Researcher: The target is a polyketide cyclase/dehydrase/lipid transport protein from Pseudonocardiaceae.

Target sequence: MPPNLYRFHSTWPVACSTAVAFEVLSDLGSYPLWWPEVKQAVKVDDRCARLHCRSLLPYELVFQARHNTQDPDRGLLVADLTGDLDGTVGWRIEADGERTRLVYEQVVTVRKPLLRKLGVVARPALVANHELMMRHGQRGLYTYLAGFHAGRHQHPEPPHPEHGQTRQTPQAPQ

Starting minibinder: MSPSEILAEILDFARRALESIRRARVGDESFRRALQSMKDALRRLFEESGLDDPSGVEEFAREVDEYLREID

Structure prediction before any mutation:
């Protein structure tokens, strides 16, 4: 296996419709609102965002994510990554009874010079860090989606993902 | 980049990583194995480097062992 190639797979259950999950996950600009390690996502154009990620370990990853596939009928989102990470990341969004199952897949080569110098020496640390980041993302997304759900059904509103707002709009994706 | 410079960069990263892990009190199994692996790998790199002074690597190793005992 090439020392800088990483393959990751995760499955996240969420309590929302596949349509809501698709809408939220396709909006790369919203990721910093729910995924703590995604510190910034700035739109470059209609299909691309530049992401800045930082986690527990002392490095930052900067890369562009460009939509490759956005297929709501198949529940498929795929983005091409370029920069400190080269490769692909994607979600497969599937109904699972009354819940939705999100299948995350990431296949990337690490391009960051420091991380390449670490090579196989720190690979278990990078894998452990990825697992932690995924747990934080899963928890953050679950909370973020609950805010959408609660607002639509006139239950007490959780804090809005944007600063200082505590109300949800009555609008709902169809 | 010389072997000495490469080892120093890796050691600096390892020290900062341990400080972050300790401050956050992360202790799950994958992080414990990662710390042990980094310790072992740094010792191996030092042995292969031909350098004379192991004190930085051995201080890191001691700090890892101390943390792993704390979270047992």
């Amino acid at each position: 296996m090439p020392p800088n190639l990483y393959r990751f797979h995760s499955t996240w259950p969420v309590a929302c419709s596949t349509a809501v999950a698709f809408e939220v996950l396709s909006d790369l600009g919203s990721y910093p609102l729910w995924w703590p390690e995604v510190k910034q996502a700035v739109k470059v154009d209609d299909r691309c965002a530049r992401l800045h990620c930082r986690s527990l370990l002392p490095y930052e990853l900067v890369f562009q994510a460009r939509h490759n596939t956005q297929d709501p009928d198949r529940g498929l989102l795929v983005a091409d990554l370029t920069g400190d990470l080269d490769g692909t990341v994607g979600w497969r969004i599937e109904a699972d009874g009354e819940r939705t199952r999100l299948v995350y897949e990431q296949v990337v080569t690490v391009r960051k010079p420091l991380l390449r110098k670490l090579g196989v020496v720190a690979r278990p640390a990078l894998v452990a860090n990825h697992e932690l980041m995924m747990r934080h993302g899963q928890r953050g997304l679950y909370t973020y989606l609950a805010g959408f759900h609660a607002g639509r059904h006139q239950h007490p509103e959780p804090p809005h993902p944007e600063h200082g707002q505590t109300r949800q709009t009555p609008q709902a994706p169809q | 980049m010389s072997p000495s410079e490469i080892l120093a960069e890796i050691l600096d990263f390892a020290r900062r990583a341990l400080e972050s892990i300790r401050r956050a009190r992360v202790g799950d199994e994958s992080f414990r194995r990662a710390l042990q692996s980094m310790k072992d790998a740094l010792r191996r790199l030092f042995e292969e480097s031909g350098l004379d002074d192991p004190s930085g690597v051995e201080e890191f190793a001691r700090e890892v062992d101390e943390y792993l005992r704390e979270i047992d």

Modeller: All structures and binding outcomes here are computed predictions, not measurements.

Researcher: Would a binder with E9→D, I10→L and F13→L bind more weakly than the starting design, or more strongly?

Modeller: Far more weakly, the prediction says. In the binder's first helix, E9 originally forms a salt bridge with target K117, I10 meets target L118 and V121, and F13 lies against target P58, Y59 and L118. The variant has no reliable placement, and no single substitution can be blamed.

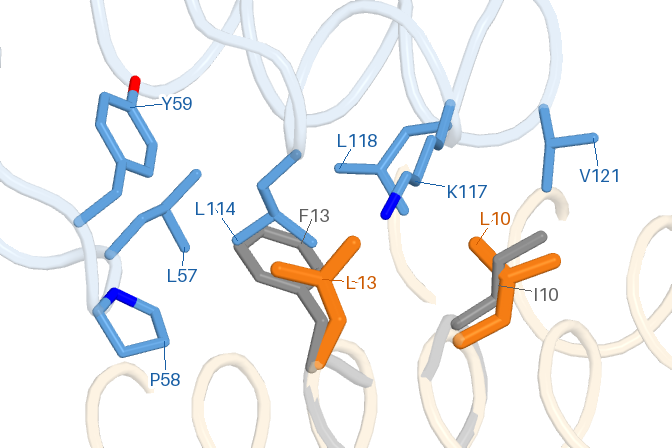
F13→L and I10→L overlaid on the earlier pose near target P58, Y59 and L118, with old side chains gray, new ones orange and target residues blue. Dashes in these pictures mark polar contacts in a single prediction; the discussion ignores those that don't recur across predictions.

Researcher: With E9→D and I21→M, is binding tightened or loosened?

Modeller: Loosened, by the look of the prediction. Both first-helix positions keep their partners: D9 pairs with target K117, and M21 touches target L56. These contacts don't explain the loss.

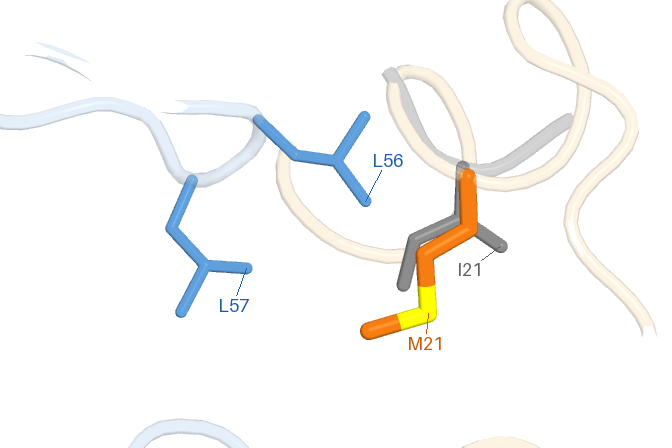
I21→M beside target L56 and L57.

Researcher: Is the binder improved by I21→A alone?

Modeller: It appears not; predicted binding worsens sharply. I21 rests against target L56, whereas the alanine variant cannot be placed with confidence. A methyl group is probably too short for this hydrophobic contact.

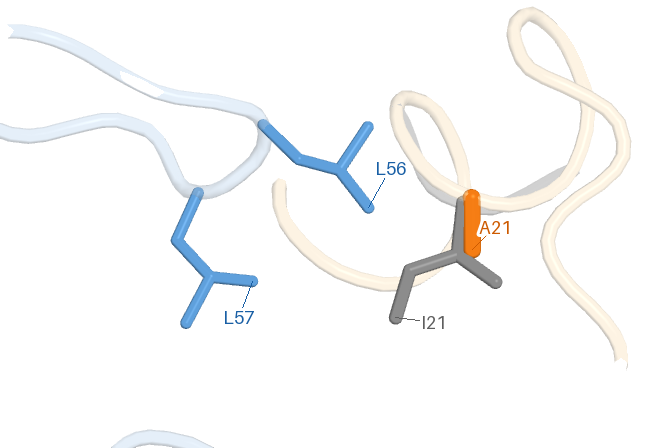
I21→A overlaid on the earlier pose beside target L56 and L57.

Researcher: Does F31→A reduce the binder's hold?

Modeller: Yes, the predicted hold is greatly reduced. From the second helix, F31 spans target L56, A128, N129 and L132. Removing its ring presumably leaves a gap between the target's loop and helix, and no dependable pose emerges.

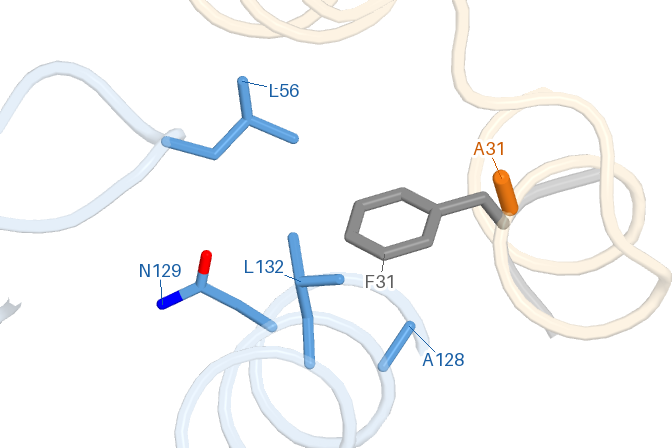
F31→A overlaid on the earlier pose among target L56, A128, N129 and L132.

Researcher: Would I6→L with A41→G bind more weakly or more strongly?

Modeller: More strongly, as modelled. In the first helix, I6 has no steady partner, but L6 reaches target K117. In the second, A41 sits against target V121, which glycine only grazes. Binder I21 also gains target L57. The added packing may help, though neither substitution is isolated. Both carry forward into the best design so far.

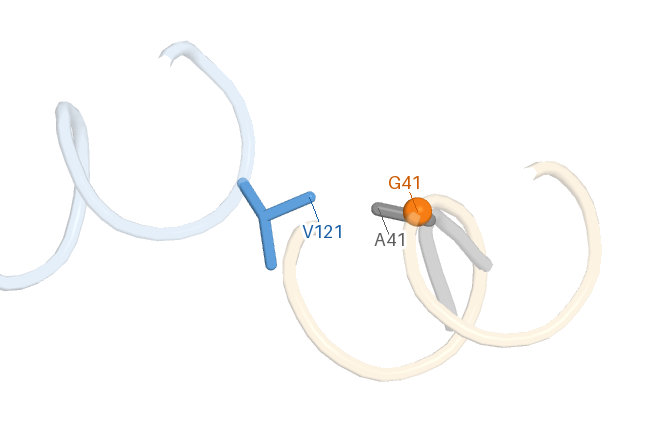
A41→G beside target V121.

Researcher: With L6→V, E9→Q and A24→M on that design, is binding tightened or loosened?

Modeller: Loosened, according to the prediction. Along the first helix, the shorter V6 loses target K117. E9 now leans on target L114, while Q9 merely brushes it and K117. M24 turns a marginal contact with target L56 into real packing, but binder I21 loses target L57. The losses seem to outweigh the gain.

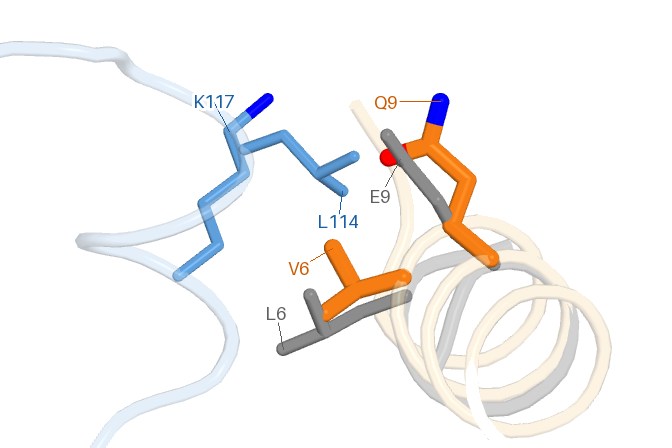
E9→Q and L6→V near target L114 and K117.

Researcher: Is the binder improved by E9→A, V26→L and L45→F?

Modeller: It appears not; computed binding is much worse. A9 gives up target L114 and only skims L118, while second-helix F45 loses the leucine's contact with target V121. In the binder's loop, V26 hardly reaches target L56, whereas L26 engages both it and L132. Elsewhere, binder I10 and F13 gain contacts while A17 and A34 lose them, so the cause is unclear.

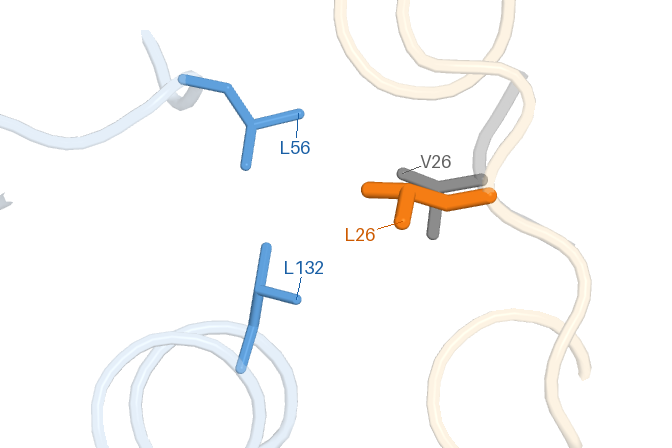
V26→L near target L56 and L132.

Researcher: Does A17→M reduce the hold?

Modeller: Yes, the expected hold drops steeply. This first-helix alanine fits against target P58. Methionine touches target L57 as well, but the pose shifts, suggesting too little room for a long side chain.

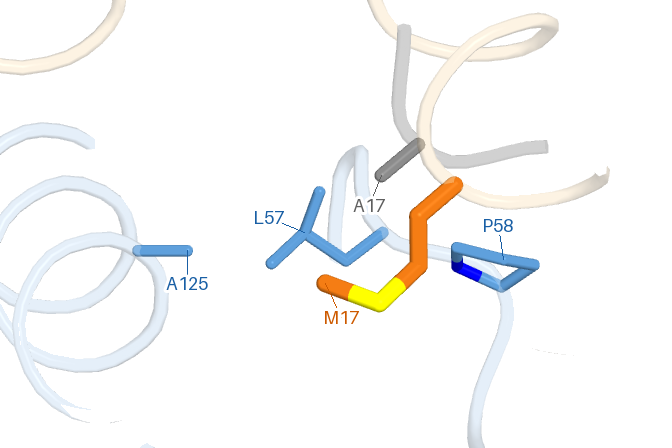
A17→M near target L57, P58 and A125.

Researcher: Would R16→Q bind more weakly than the best design so far, or more strongly?

Modeller: Probably neither; the predictions are roughly equal. Both side chains reach from the first helix to target P58, so the charge seems dispensable. R16 stays.

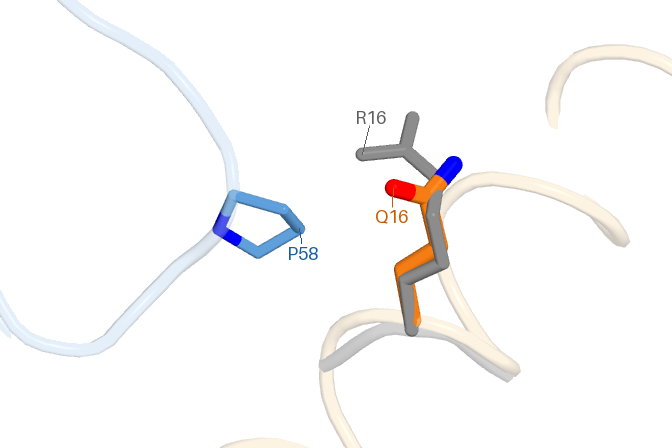
R16→Q beside target P58.

Researcher: With S30→V, is binding tightened or loosened?

Modeller: Loosened, as computed. Second-helix S30 touches target A128 and hydrogen-bonds to target E131. Valine keeps the first contact but lacks the hydroxyl for the second, a plausible cost. Binder L45 also loses target V121.

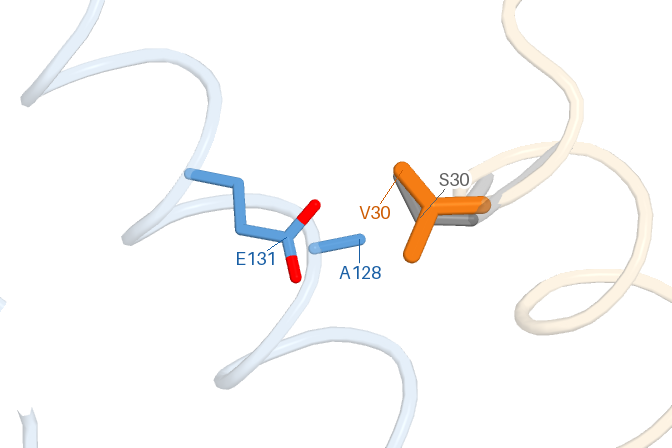
S30→V near target A128 and E131.

Researcher: Is the binder improved by I10→Y and F13→N?

Modeller: It appears not; predicted binding falls a long way. I10 and F13 share target L118, and F13 also covers target P58 and Y59. The variant finds no convincing pose. Polar asparagine may suit that oily patch poorly, and tyrosine may crowd it.

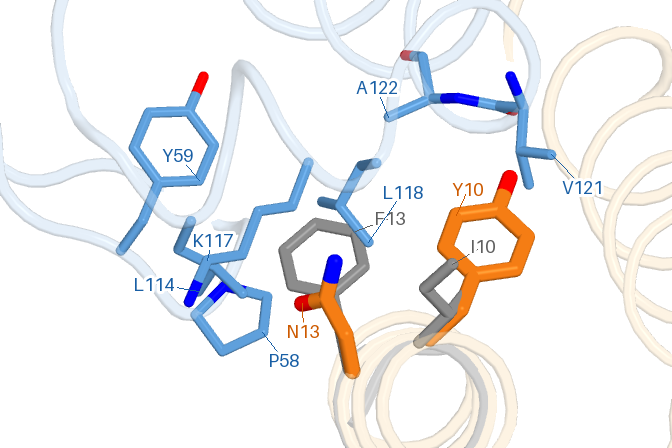
F13→N and I10→Y overlaid on the earlier pose near target P58, Y59 and L118.

Researcher: Do F13→R, D28→E and L45→F reduce the hold?

Modeller: Yes, the modelled hold is far weaker. The substitutions put a charge at F13's hydrophobic site, lengthen the loop residue that pairs with target R135, and enlarge a neighbour of target V121. Without a trustworthy pose, the new contacts are unknown.

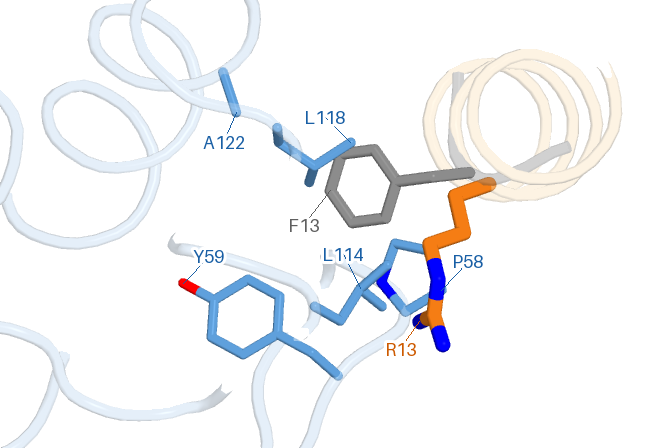
F13→R overlaid on the earlier pose near target P58, Y59 and L118.

Researcher: Would F13→I, I21→F and A34→V bind more weakly or more strongly?

Modeller: Much more weakly, the prediction suggests. The ring at position 13 disappears, while bulk grows where I21 meets target L57 and second-helix A34 meets target P124 and A125. The variant's placement is uncertain. All three remain hydrophobic, so shape probably matters too.

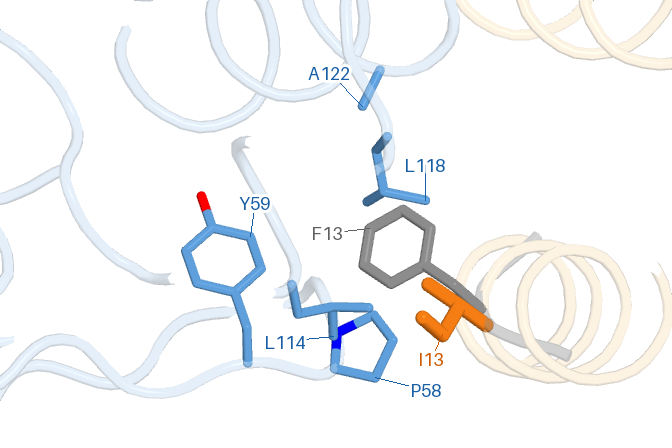
F13→I overlaid on the earlier pose near target P58, Y59 and L118.

Researcher: With F13→Y and S20→M, is binding tightened or loosened?

Modeller: Greatly loosened, going by the prediction. First-helix S20 touches target L56 and hydrogen-bonds to its backbone, a bond methionine's side chain cannot replace. Tyrosine brings a hydroxyl into F13's hydrophobic surroundings. Either could hurt, and there is no reliable pose to tell us which.

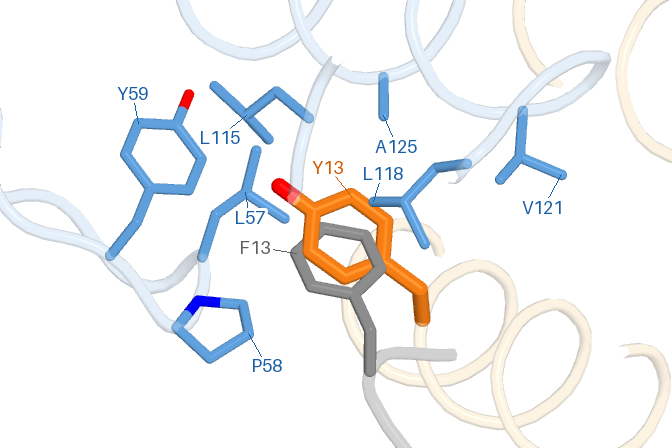
F13→Y near target P58, Y59, L115 and L118.

Researcher: Is the binder improved by I10→A?

Modeller: It appears so; predicted binding strengthens. I10 contacts target L118, whereas A10 meets target V121. Binder F13 gains target V121, A122 and A125, although binder A17, A34 and L45 lose contacts. The smaller neighbour may let the ring settle closer to the target's helix. A10 carries forward.

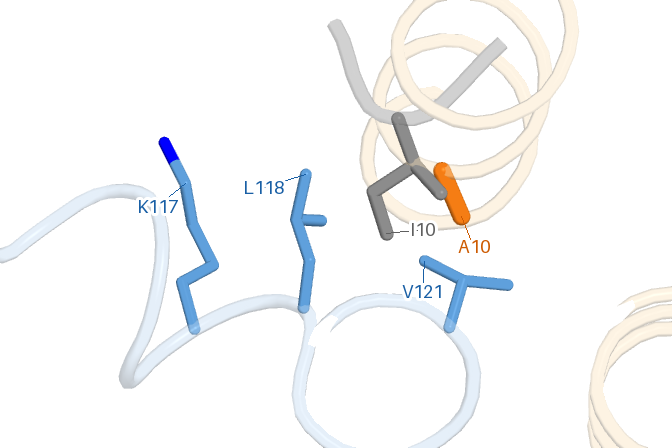
I10→A near target K117, L118 and V121.

Researcher: Do S20→N, S37→E and L42→V reduce the hold?

Modeller: No, the predicted hold becomes firmer. S20 by now simply rests against target L56, while N20's amide hydrogen-bonds to that residue's backbone. In the second helix, E37 retains target P124 and V42 retains target V121. Binder F13 trades target V121 for L57 and L126, and binder A17 gains target A125. Binder M1 and I21 lose target K117 and L57, respectively. The hydrogen bond may contribute, but this round isolates nothing. All three are kept.

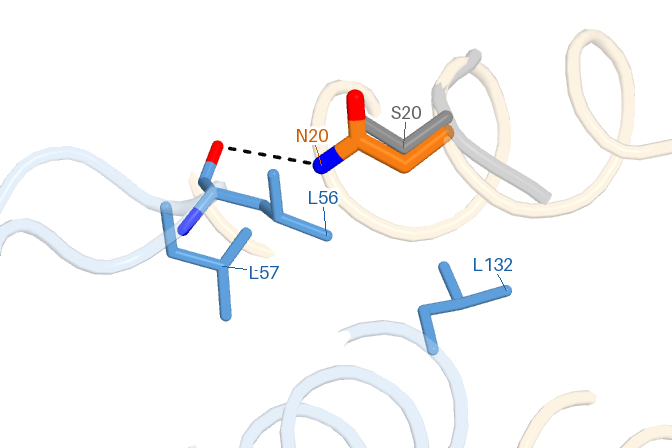
S20→N near target L56, L57 and L132, with the old binder overlaid on the new pose.

Researcher: Which design is best overall?

Modeller: The one carrying I6→L, I10→A, S20→N, S37→E, A41→G and L42→V. It is predicted to bind far better than the start, with a confidently modelled interface.

Its sequence: MSPSELLAEALDFARRALENIRRARVGDESFRRALQEMKDGVRRLFEESGLDDPSGVEEFAREVDEYLREID

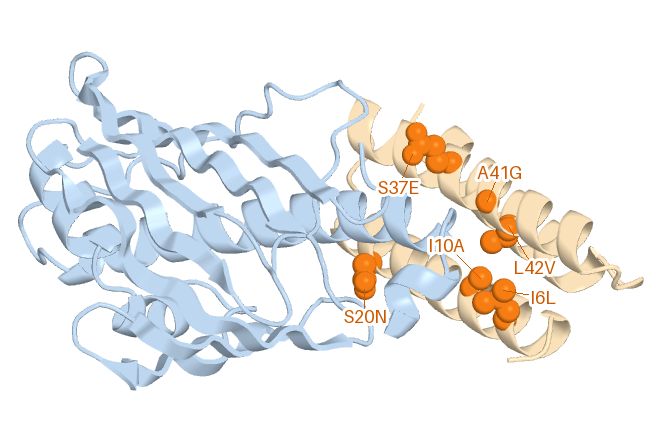
The final complex, with the target pale blue, the binder pale orange and side chains that differ from the start as orange spheres.

Researcher: What does this target want from a binder?

Modeller: The predictions favor close hydrophobic packing against the target's L56–Y59 stretch and neighbouring helices, centred on binder F13 and F31. Every variant replacing F13 fares much worse, though always alongside other substitutions. They also favor alanine at binder positions 10 and 17, and isoleucine at 21.

Among polar residues, the preferred design keeps S30, pairs D28 with target R135, and bonds N20 to the backbone of target L56. Binder L6 and G41 are supported only as a pair, and N20, E37 and V42 only as a trio. The predictions argue against trimming I21 or F31 to alanine, replacing F13, crowding position 17 with methionine, or putting valine at 30.